# Side-chain swaps in an antibody Fv against a DUF721 domain-containing protein

The surface that this antibody Fv covers on its target, a DUF721 domain-containing protein from Ignavibacteria bacterium, consists of two helical stretches and the loop that follows the second. Lysines and glutamates lie there among hydrophobic side chains. All structures and changes in binding described here come from computation, and none has been measured.

Target sequence: MSTDIKSLSQILNDVLNKYELNEIVEKNLLIEKFKEVVGEQIAKQVEFKNFEKGILTIEVESSSWKNEIFLLREQIIEKINNAFGKQIVKELKIL

Starting design: VH: EVQLQQSGAELVKPGASVKLSCKASGYTFTEFFMHWVKQRPGRGLEWIGRINPEDGETKYNEKFKSKATLTVDKPSSTAYMQLSSLTSEDSAVYYCARVVEYGHAPTLYWGQGTTLTVSS VL: QAVVTQESALTTSPGETVTLTCRSSTGAVTPGHFPNWVQEKPDHLFTGLIGGTSNRVPGVPARFSGSLIGNKAALTITGAQTEDEAIYFCALLEPPHWVFGGGTKLTVL

The two are predicted to dock like this:
């Protein structure tokens, strides 16, 4: 019977590839929940730049919308985390 | 499978304190917030607060900030709520709950509740 | 602070369709409120029915469905049964935390 025995190198590569895919999926889920939490009007003003180590970085071109999102940032963070049931976002960085 | 097992009913006198427990199993206790909710007959449900078991950070409903104290014991995977300076208004059923996701949708999963009766 | 409002009581009959609603004082209920529906039966037996607007909890009968109707979250029971007599709570995620309605007592006669 043929068995596919993977080398240690192949196993490590498979784990790393799965990790990258899982991070992409997790980031996309975060972005979708962010859009749901803030609503369509705010979501249209926001470009997602990065998410690493609990820091969600967004860019907002409109200065009036930037200020409004900044004033709401603590509420946005807590609402997102409550929607996940855990602390996934520690800080919202607004460019 | 997620399980939240709460402590048994309590009968206490006004002015005392009580500590209610919620033992979690079937998941990584430190990863998820634990919420506490108060139910009085005819008065619906009131959110008391939540704790992050990883670092002990709490958020409270302003109404309960001077009444409730949330803590955890990581080794036993147990969340606690202490209620102080008890009055008859504290007679209620208290639930612990956590968010569980079905189809990426947050759903509240509830413990069985603990009945607290404050009586002189 | 947001107030979540439900009908205080509704009456239906076995086999009928009944819809319970859940309104927020802050505006229209959206998917970002993640409406949850919970059934309470005697002796404080809480059973989660619906999460995130329309996602039925595993094991919940298919006659229970969740939706957004107008500005409200809705729980519809299609073909109500006598064992559906209970109190139904909705929960909305309002900034920054979950807020609960007062509950709807459903009577099935």
């Amino acid at each position: 019977m043929s068995t596919d025995i993977k080398s240690l190198s192949q196993i490590l590569n498979d784990v790393l590839n799965k990790y990258e895919l899982n991070e992409i999926v997790e980031k996309n889920l975060l972005i979708e929940k962010f859009k749901e939490v803030v609503g369509e009007q705010i979501a249209k003003q926001v470009e997602f730049k990065n998410f690493e180590k609990g820091i969600l970085t967004i860019e907002v071109e409109s200065s009036s919308w930037k200020n409004e999102i900044f004033l709401l940032r603590e509420q946005i963070i807590e609402k997102i985390n409550n929607a996940f049931g855990k602390q996934i976002v520690k800080e919202l960085k607004i460019l | 499978e997620v399980q939240l097992q709460q402590s048994g009913a309590e009968l206490v006198k006004p002015g005392a304190s009580v500590k209610l427990s919620c033992k979690a199993s079937g998941y990584t206790f430190t990863e998820f917030f634990m919420h506490w909710v108060k139910q009085r007959p005819g008065r619906g449900l009131e959110w008391i607060g939540r704790i992050n078991p990883e670092d002990g950070e709490t958020k409270y409903n302003e109404k309960f900030k001077s009444k409730a104290t949330l803590t955890v014991d990581k080794p036993s995977s147990t969340a606690y709520m202490q209620l102080s300076s008890l009055t008859s208004e504290d007679s209620a059923v208290y639930y612990c709950a956590r968010v569980v996701e079905y189809g990426h949708a947050p759903t509240l999963y509830w413990g069985q509740g603990t009945t607290l009766t404050v009586s002189s | 602070q947001a107030v979540v409002t439900q009908e205080s009581a509704l009456t239906t009959s076995p086999g009928e369709t009944v819809t319970l609603t859940c309104r927020s004082s802050t505006g229209a209920v959206t998917p970002g409120h993640f409406p949850n529906w919970v059934q309470e039966k005697p002796d404080h037996l809480f059973t989660g029915l619906i999460g995130g607007t329309s996602n039925r909890v595993p094991g919940v009968p298919a006659r229970f469905s969740g939706s957004l109707i107008g500005n409200k979250a809705a729980l519809t029971i299609t073909g109500a049964q006598t064992e559906d007599e209970a109190i139904y709570f909705c929960a909305l995620l309002e900034p920054p935390h979950w807020v609960f309605g007062g509950g709807t007592k459903l009577t099935v006669l």

Numbering runs sequentially along each chain and follows no antibody scheme. Binder residues carry the prefix VH or VL, and unprefixed residues belong to the target. Each round makes one swap in the incumbent, the best design so far, and is judged against it.

## Round 1: VH F32I

Variant VH F32I is predicted to preserve affinity, and the starting design remains the incumbent. In CDR-H1, isoleucine rests against Lys86 as phenylalanine does, which suggests that the lysine's aliphatic stem needs no aromatic partner. The salt bridge from VH Glu31 to Lys86 and the contact of VL Pro95 with Gln75 disappear without evident cost.

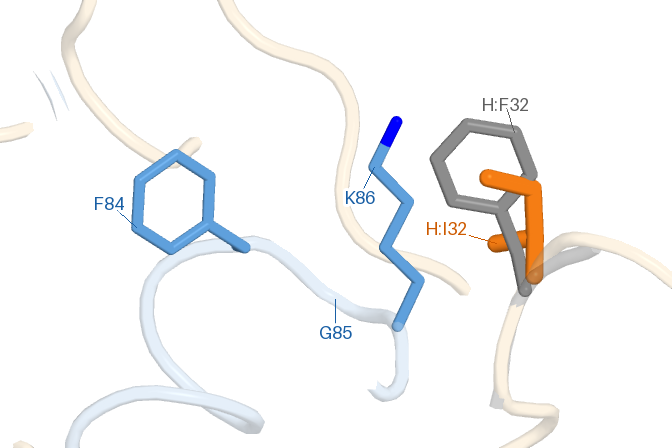
VH F32I beside Phe84, Gly85 and Lys86, with the old side chain in gray, the new one in orange and target residues in blue. Throughout, dashed lines are the polar contacts of just the one model drawn; the description keeps to bonds found in a majority of the models.

## Round 2: VH N52Y

Bearing VH N52Y, the binder is expected to bind with much the same strength, so the swap is not kept. The CDR-H2 asparagine only grazes Gln87, whereas the larger tyrosine lies against it. VH Lys59 meanwhile leaves Glu78, and the exchange brings no net benefit.

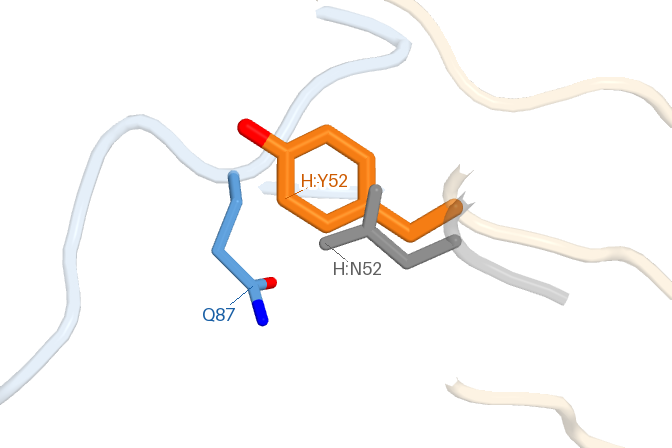
VH N52Y with Gln87 of the target.

## Round 3: VH E57T

Per the model, VH E57T moves binding neither up nor down, and the incumbent stands. This CDR-H2 glutamate has only a marginal contact with Gln87, and threonine has no lasting contact at all. The negative charge appears dispensable at this edge of the interface.

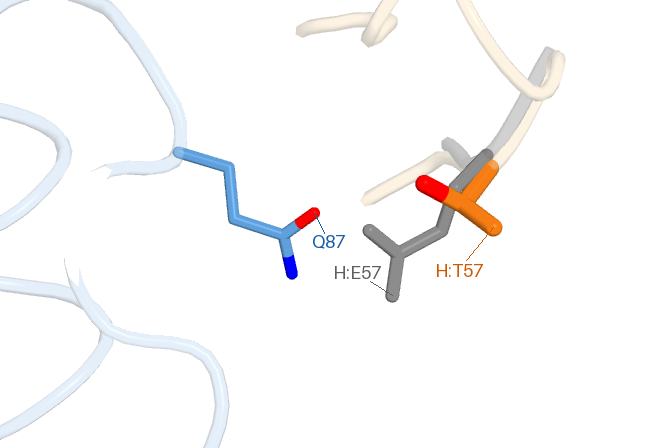
VH E57T near Gln87 of the target.

## Round 4: VL F34E

The binder with VL F34E is a weaker predicted hit than the incumbent and is discarded. The CDR-L1 phenylalanine covers Lys33, Glu36, Val37 and Ala83. Glutamate keeps Lys33 and Ala83 and forms a salt bridge with the lysine, but it gives up Val37 and brings negative charge close to Glu36. VH Glu101 and VH His104 also lose their bonds to Lys33. The new ion pair is probably poor compensation for a ring that shields a partly hydrophobic patch.

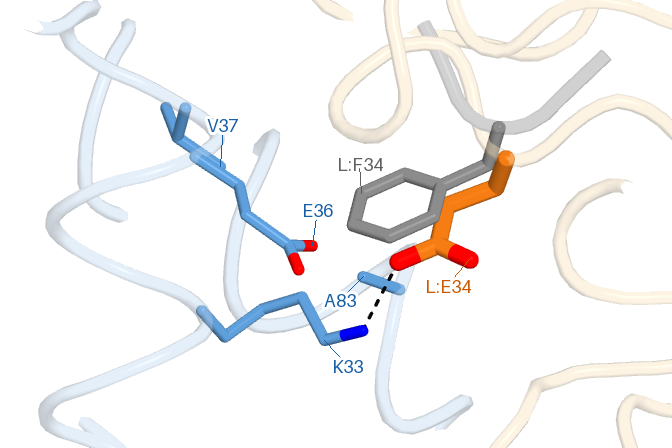
VL F34E with Lys33, Glu36, Val37 and Ala83.

## Round 5: VH R50K

The computed effect of VH R50K on binding is essentially null, and arginine stays. Lysine retains this CDR-H2 position's salt bridge to Glu78 and adds a hydrogen bond to Asn82. VH Lys59 switches from nonpolar contact with Glu78 to a salt bridge, while VL Pro96 loses touch with that residue. Either cation seems to serve, perhaps because extra polar bonds merely replace bonds to water.

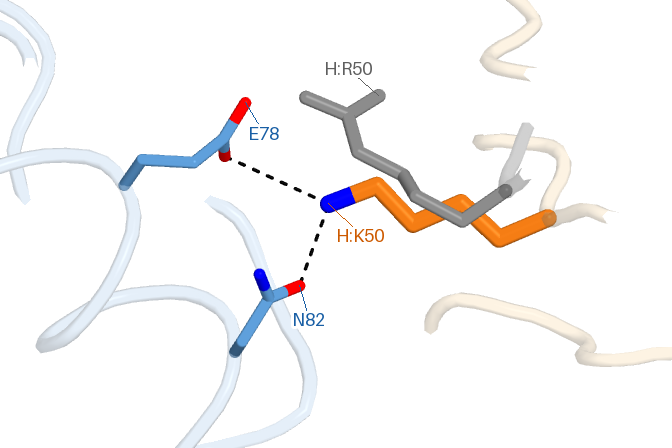
VH R50K with Glu78 and Asn82.

## Round 6: VH V99K

When VH V99K is applied, binding is expected to weaken, so the incumbent is retained. The CDR-H3 valine sits against Phe84 and Gly85, but lysine reaches only Gly85. VH Glu101 trades its salt bridge with Lys33 for one with Lys86 and approaches the like-charged Glu26. VH His104 gains a hydrogen bond to Glu32, while VH Pro106 leaves Ala83 and VH Lys59 leaves Glu78. A long, charged side chain probably suits this nonpolar spot less well than a compact, hydrophobic one.

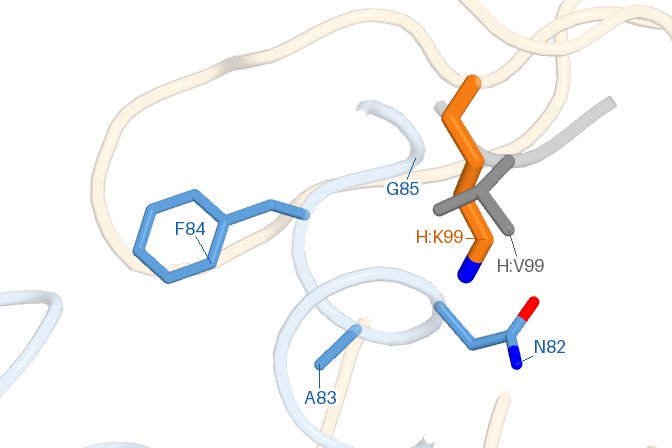
VH V99K with Asn82, Ala83, Phe84 and Gly85.

## Round 7: VL G32A

Variant VL G32A is predicted to lower affinity and is dropped. In CDR-L1, alanine keeps glycine's backbone hydrogen bond to Lys79 and adds contact with Glu36, yet the salt bridge between VH Glu101 and Lys33 breaks. The local contacts do not explain the decline. Even a methyl group may disturb how this loop sits against the helix.

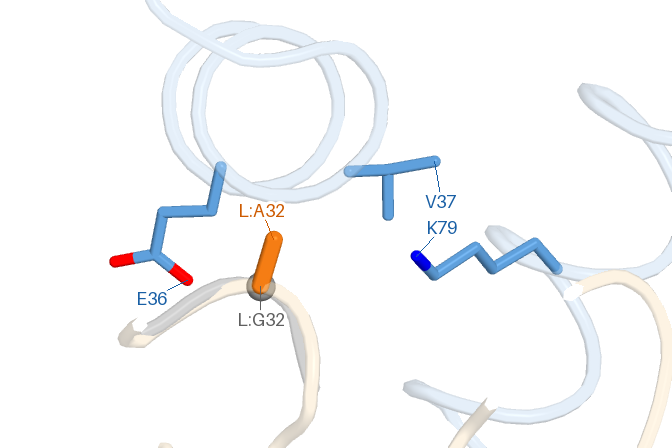
VL G32A with Glu36, Val37 and Lys79.

## Round 8: VH V99Q

Bearing VH V99Q, the binder is modelled as binding less strongly, and valine stays. Glutamine touches Gly85 and hydrogen-bonds to the backbone of Asn82, but, like lysine, it loses Phe84. VH Glu101 moves from Lys33 onto Phe84, VH His104 bonds to Glu32, VL Gly32 switches its backbone bond from Lys79 to Glu36, and VL Leu93 leaves Ala83. Since a neutral replacement also fares worse, the shared problem is probably the loss of valine's hydrophobic fit against Phe84.

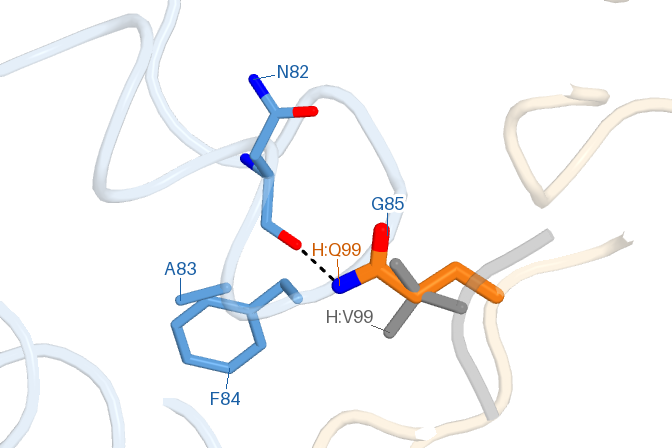
VH V99Q with Asn82, Ala83, Phe84 and Gly85.

## Round 9: VH F32Y

Per the model, binding stays level after VH F32Y, and the incumbent is unchanged. Tyrosine lies against Lys86 just as phenylalanine does, and the added hydroxyl finds no partner on the target.

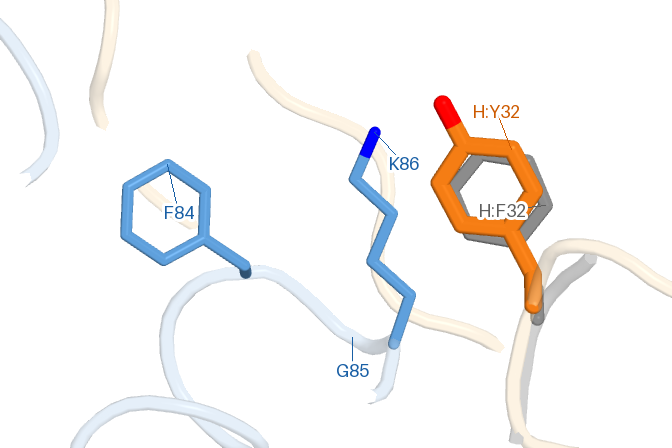
VH F32Y with Phe84, Gly85 and Lys86.

## Round 10: VL P95A

The binder with VL P95A is a stronger predicted hit and becomes the incumbent. The CDR-L3 proline rests on Gln75, whereas alanine only brushes Gln75 and Lys79, so the contacts do not account for the gain. Removing the ring reduces bulk and frees the backbone next to VL Pro96, which may let the loop settle more comfortably.

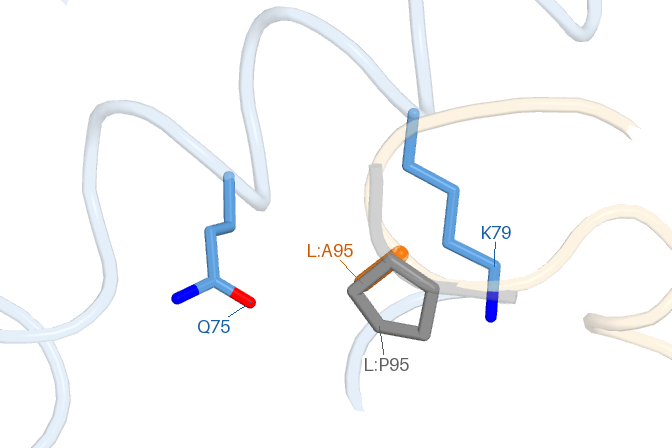
VL P95A with Gln75 and Lys79.

## Round 11: VH T107V

VH T107V has no appreciable computed effect on binding and is not carried forward. Neither threonine nor the similarly shaped valine makes lasting contact with the target from this CDR-H3 position, so exchanging a hydroxyl for a methyl has little to act on.

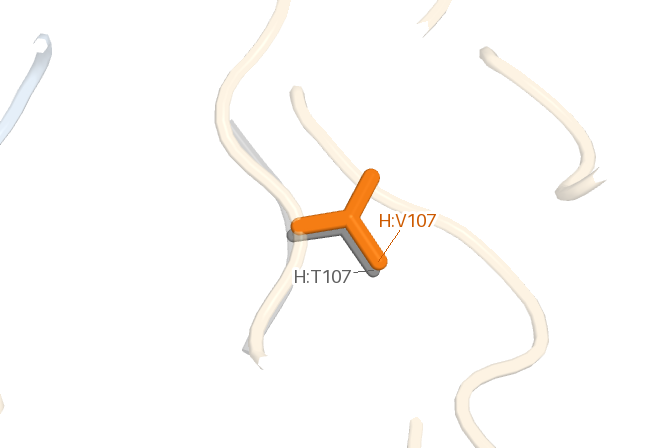
VH T107V, with no target residue near enough to be drawn.

## Round 12: VH F32M

When VH F32M is applied, predicted binding persists about unchanged, and phenylalanine stays. The flexible methionine touches Gly85 as well as Lys86, while VH Glu31 loses Lys86 entirely and VH Pro106 loses Ala83. Taken with isoleucine and tyrosine, this suggests that the position accepts largely hydrophobic side chains of varied shape.

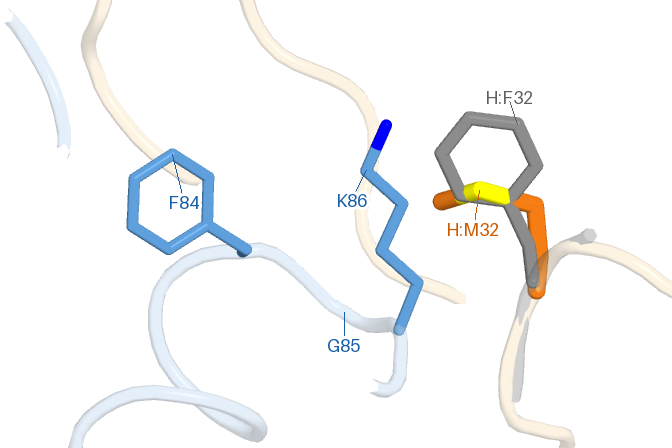
VH F32M with Phe84, Gly85 and Lys86.

## Round 13: VL W98L

Variant VL W98L is predicted to preserve affinity and does not displace the incumbent. The CDR-L3 tryptophan just reaches Asn82, and leucine makes no lasting contact. Elsewhere, VH Arg50 and VH Lys59 release Glu78, and VH Pro106 releases Ala83. VH Glu101 gains Leu29, VH His104 bonds to Glu32, and VH Glu31 nears the like-charged Glu26. These changes seem to balance, implying that the salt bridge to Glu78 is replaceable.

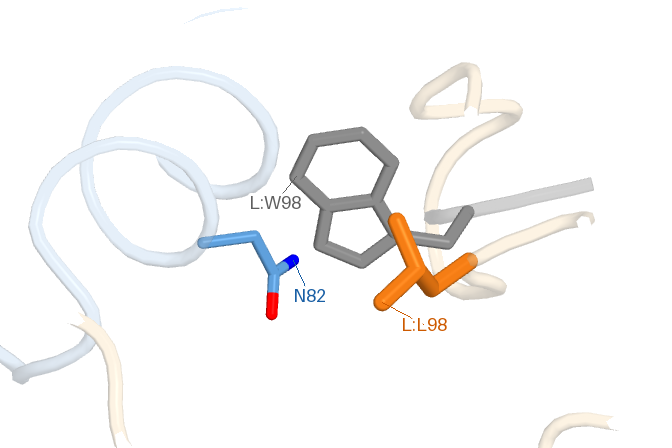
VL W98L with Asn82 of the target.

## Round 14: VH N52F

Bearing VH N52F, the binder is expected to bind less strongly, and the swap is rejected. Phenylalanine makes fuller contact with Gln87 than asparagine does, VH Glu57 hydrogen-bonds to Gln87, and VH Phe33 gains Asn82. VH Glu31 loses Lys86, but that also happens without penalty in round 12. Tyrosine is tolerated here, albeit in the earlier incumbent, so this polar edge may accept a ring more readily when it carries a hydroxyl.

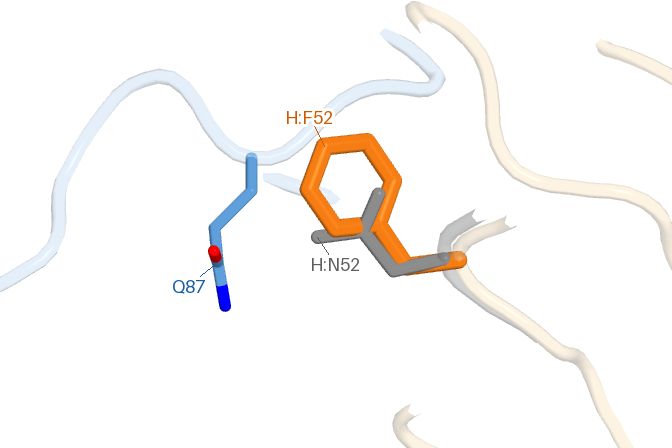
VH N52F with Gln87 of the target.

## Round 15: VL L93S

Per the model, VL L93S moves binding upward, and it joins VL P95A in the incumbent. The CDR-L3 leucine presses on Lys79, Asn82 and Ala83, whereas serine simply hydrogen-bonds to Asn82. The binder shifts on the target: VH Glu101 reaches Leu29, VL Pro31 reaches Glu36, and VH Glu31 approaches the like-charged Glu26. VH Arg50 and VH Lys59 part from Glu78, and VL Gly32 loses its bond to Lys79. A small hydroxyl-bearing side chain plausibly matches the asparagine's amide while making room for a better overall fit.

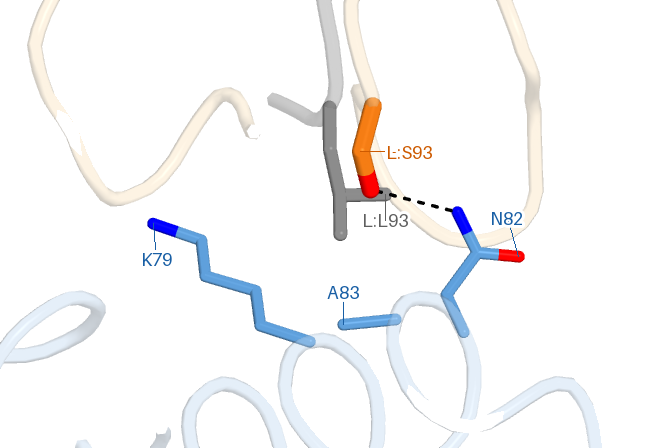
VL L93S with Lys79, Asn82 and Ala83.

## Round 16: VL A95L

The binder with VL A95L is a far weaker predicted hit than the incumbent, so alanine stays. In the shifted arrangement, alanine nestles against Glu78, Lys79 and Asn82. Leucine keeps Glu78 and reaches Gln75 but loses the other two. Across the interface, VH Val99 leaves Phe84 and VH Glu101 leaves Leu29, although VH Glu31 does move away from Glu26. The bulkier side chain probably props the binder off the helix, consistent with alanine also outperforming proline here.

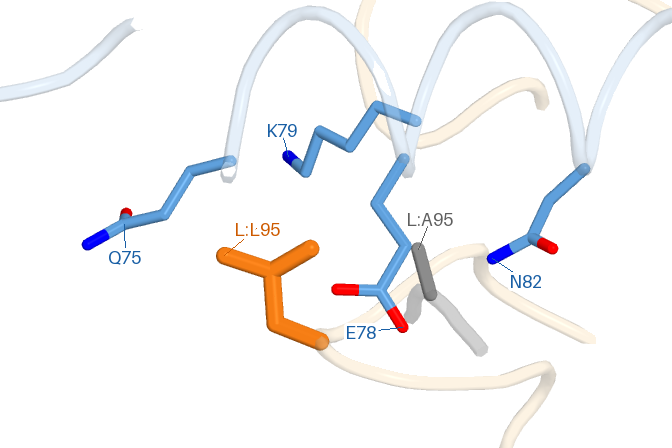
VL A95L with Gln75, Glu78, Lys79 and Asn82.

## Round 17: VH P106L

The computed effect of VH P106L on binding is favorable, and the swap enters the incumbent. The CDR-H3 proline by now only skims Lys33 and Ala83, while leucine lies firmly against both and extends to Phe84. The binder shifts again. VH Glu101 exchanges its salt bridge with Lys33 for one with Lys86, gains Phe84 and nears Glu26, while VH Glu31 withdraws from Glu26 and loses its nonpolar contact with Lys86. Leucine likely fills hydrophobic space that proline leaves open.

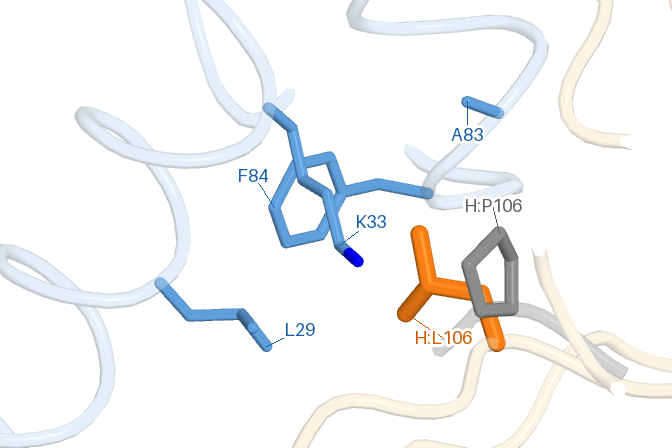
VH P106L with Leu29, Lys33, Ala83 and Phe84.

## The final design

The best design carries VL P95A, VL L93S and VH P106L. Its interface is modelled with confidence, and its predicted binding is far better than that of the starting design.

Final design: VH: EVQLQQSGAELVKPGASVKLSCKASGYTFTEFFMHWVKQRPGRGLEWIGRINPEDGETKYNEKFKSKATLTVDKPSSTAYMQLSSLTSEDSAVYYCARVVEYGHALTLYWGQGTTLTVSS VL: QAVVTQESALTTSPGETVTLTCRSSTGAVTPGHFPNWVQEKPDHLFTGLIGGTSNRVPGVPARFSGSLIGNKAALTITGAQTEDEAIYFCALSEAPHWVFGGGTKLTVL

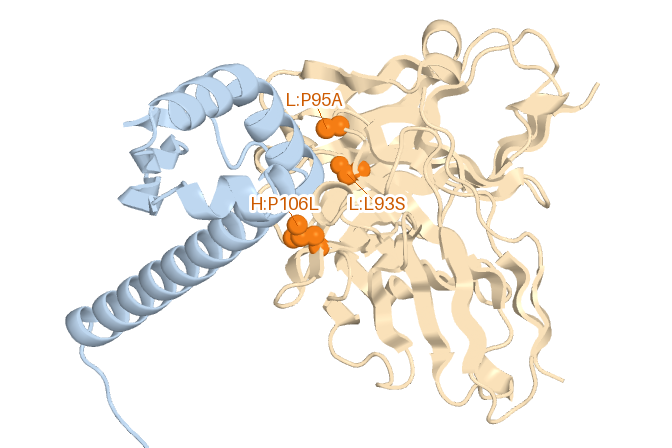
The whole final complex, with the target in pale blue, the binder in pale orange and the side chains that differ from the start as orange spheres.

## What the target asks of a binder

The predictions favor hydrophobic cover over Val37, Ala83, Phe84 and the stem of Lys33, supplied by phenylalanine at VL 34, valine at VH 99 and leucine at VH 106. Along the helix bearing Glu78, Lys79 and Asn82, they favor small side chains: alanine at VL 95 and a hydrogen-bonding serine at VL 93. Beside Glu36, glycine is preferred to alanine at VL 32.

At the target loop, VH 32 accepts several largely hydrophobic side chains against Lys86. VH Phe33 bonds to the Gly85 backbone, and VH Glu31 and VH Glu101 pair with Lys86, although none of these three is itself varied. The swaps tried at VH 50, VH 57, VH 107 and VL 98 make little predicted difference.

The changes to avoid, by these predictions, are bulk at VL 95, long polar or charged side chains at VH 99, negative charge at VL 34 and phenylalanine at VH 52. On this surface, matching each side chain's size and polarity to its site appears to matter more than adding salt bridges.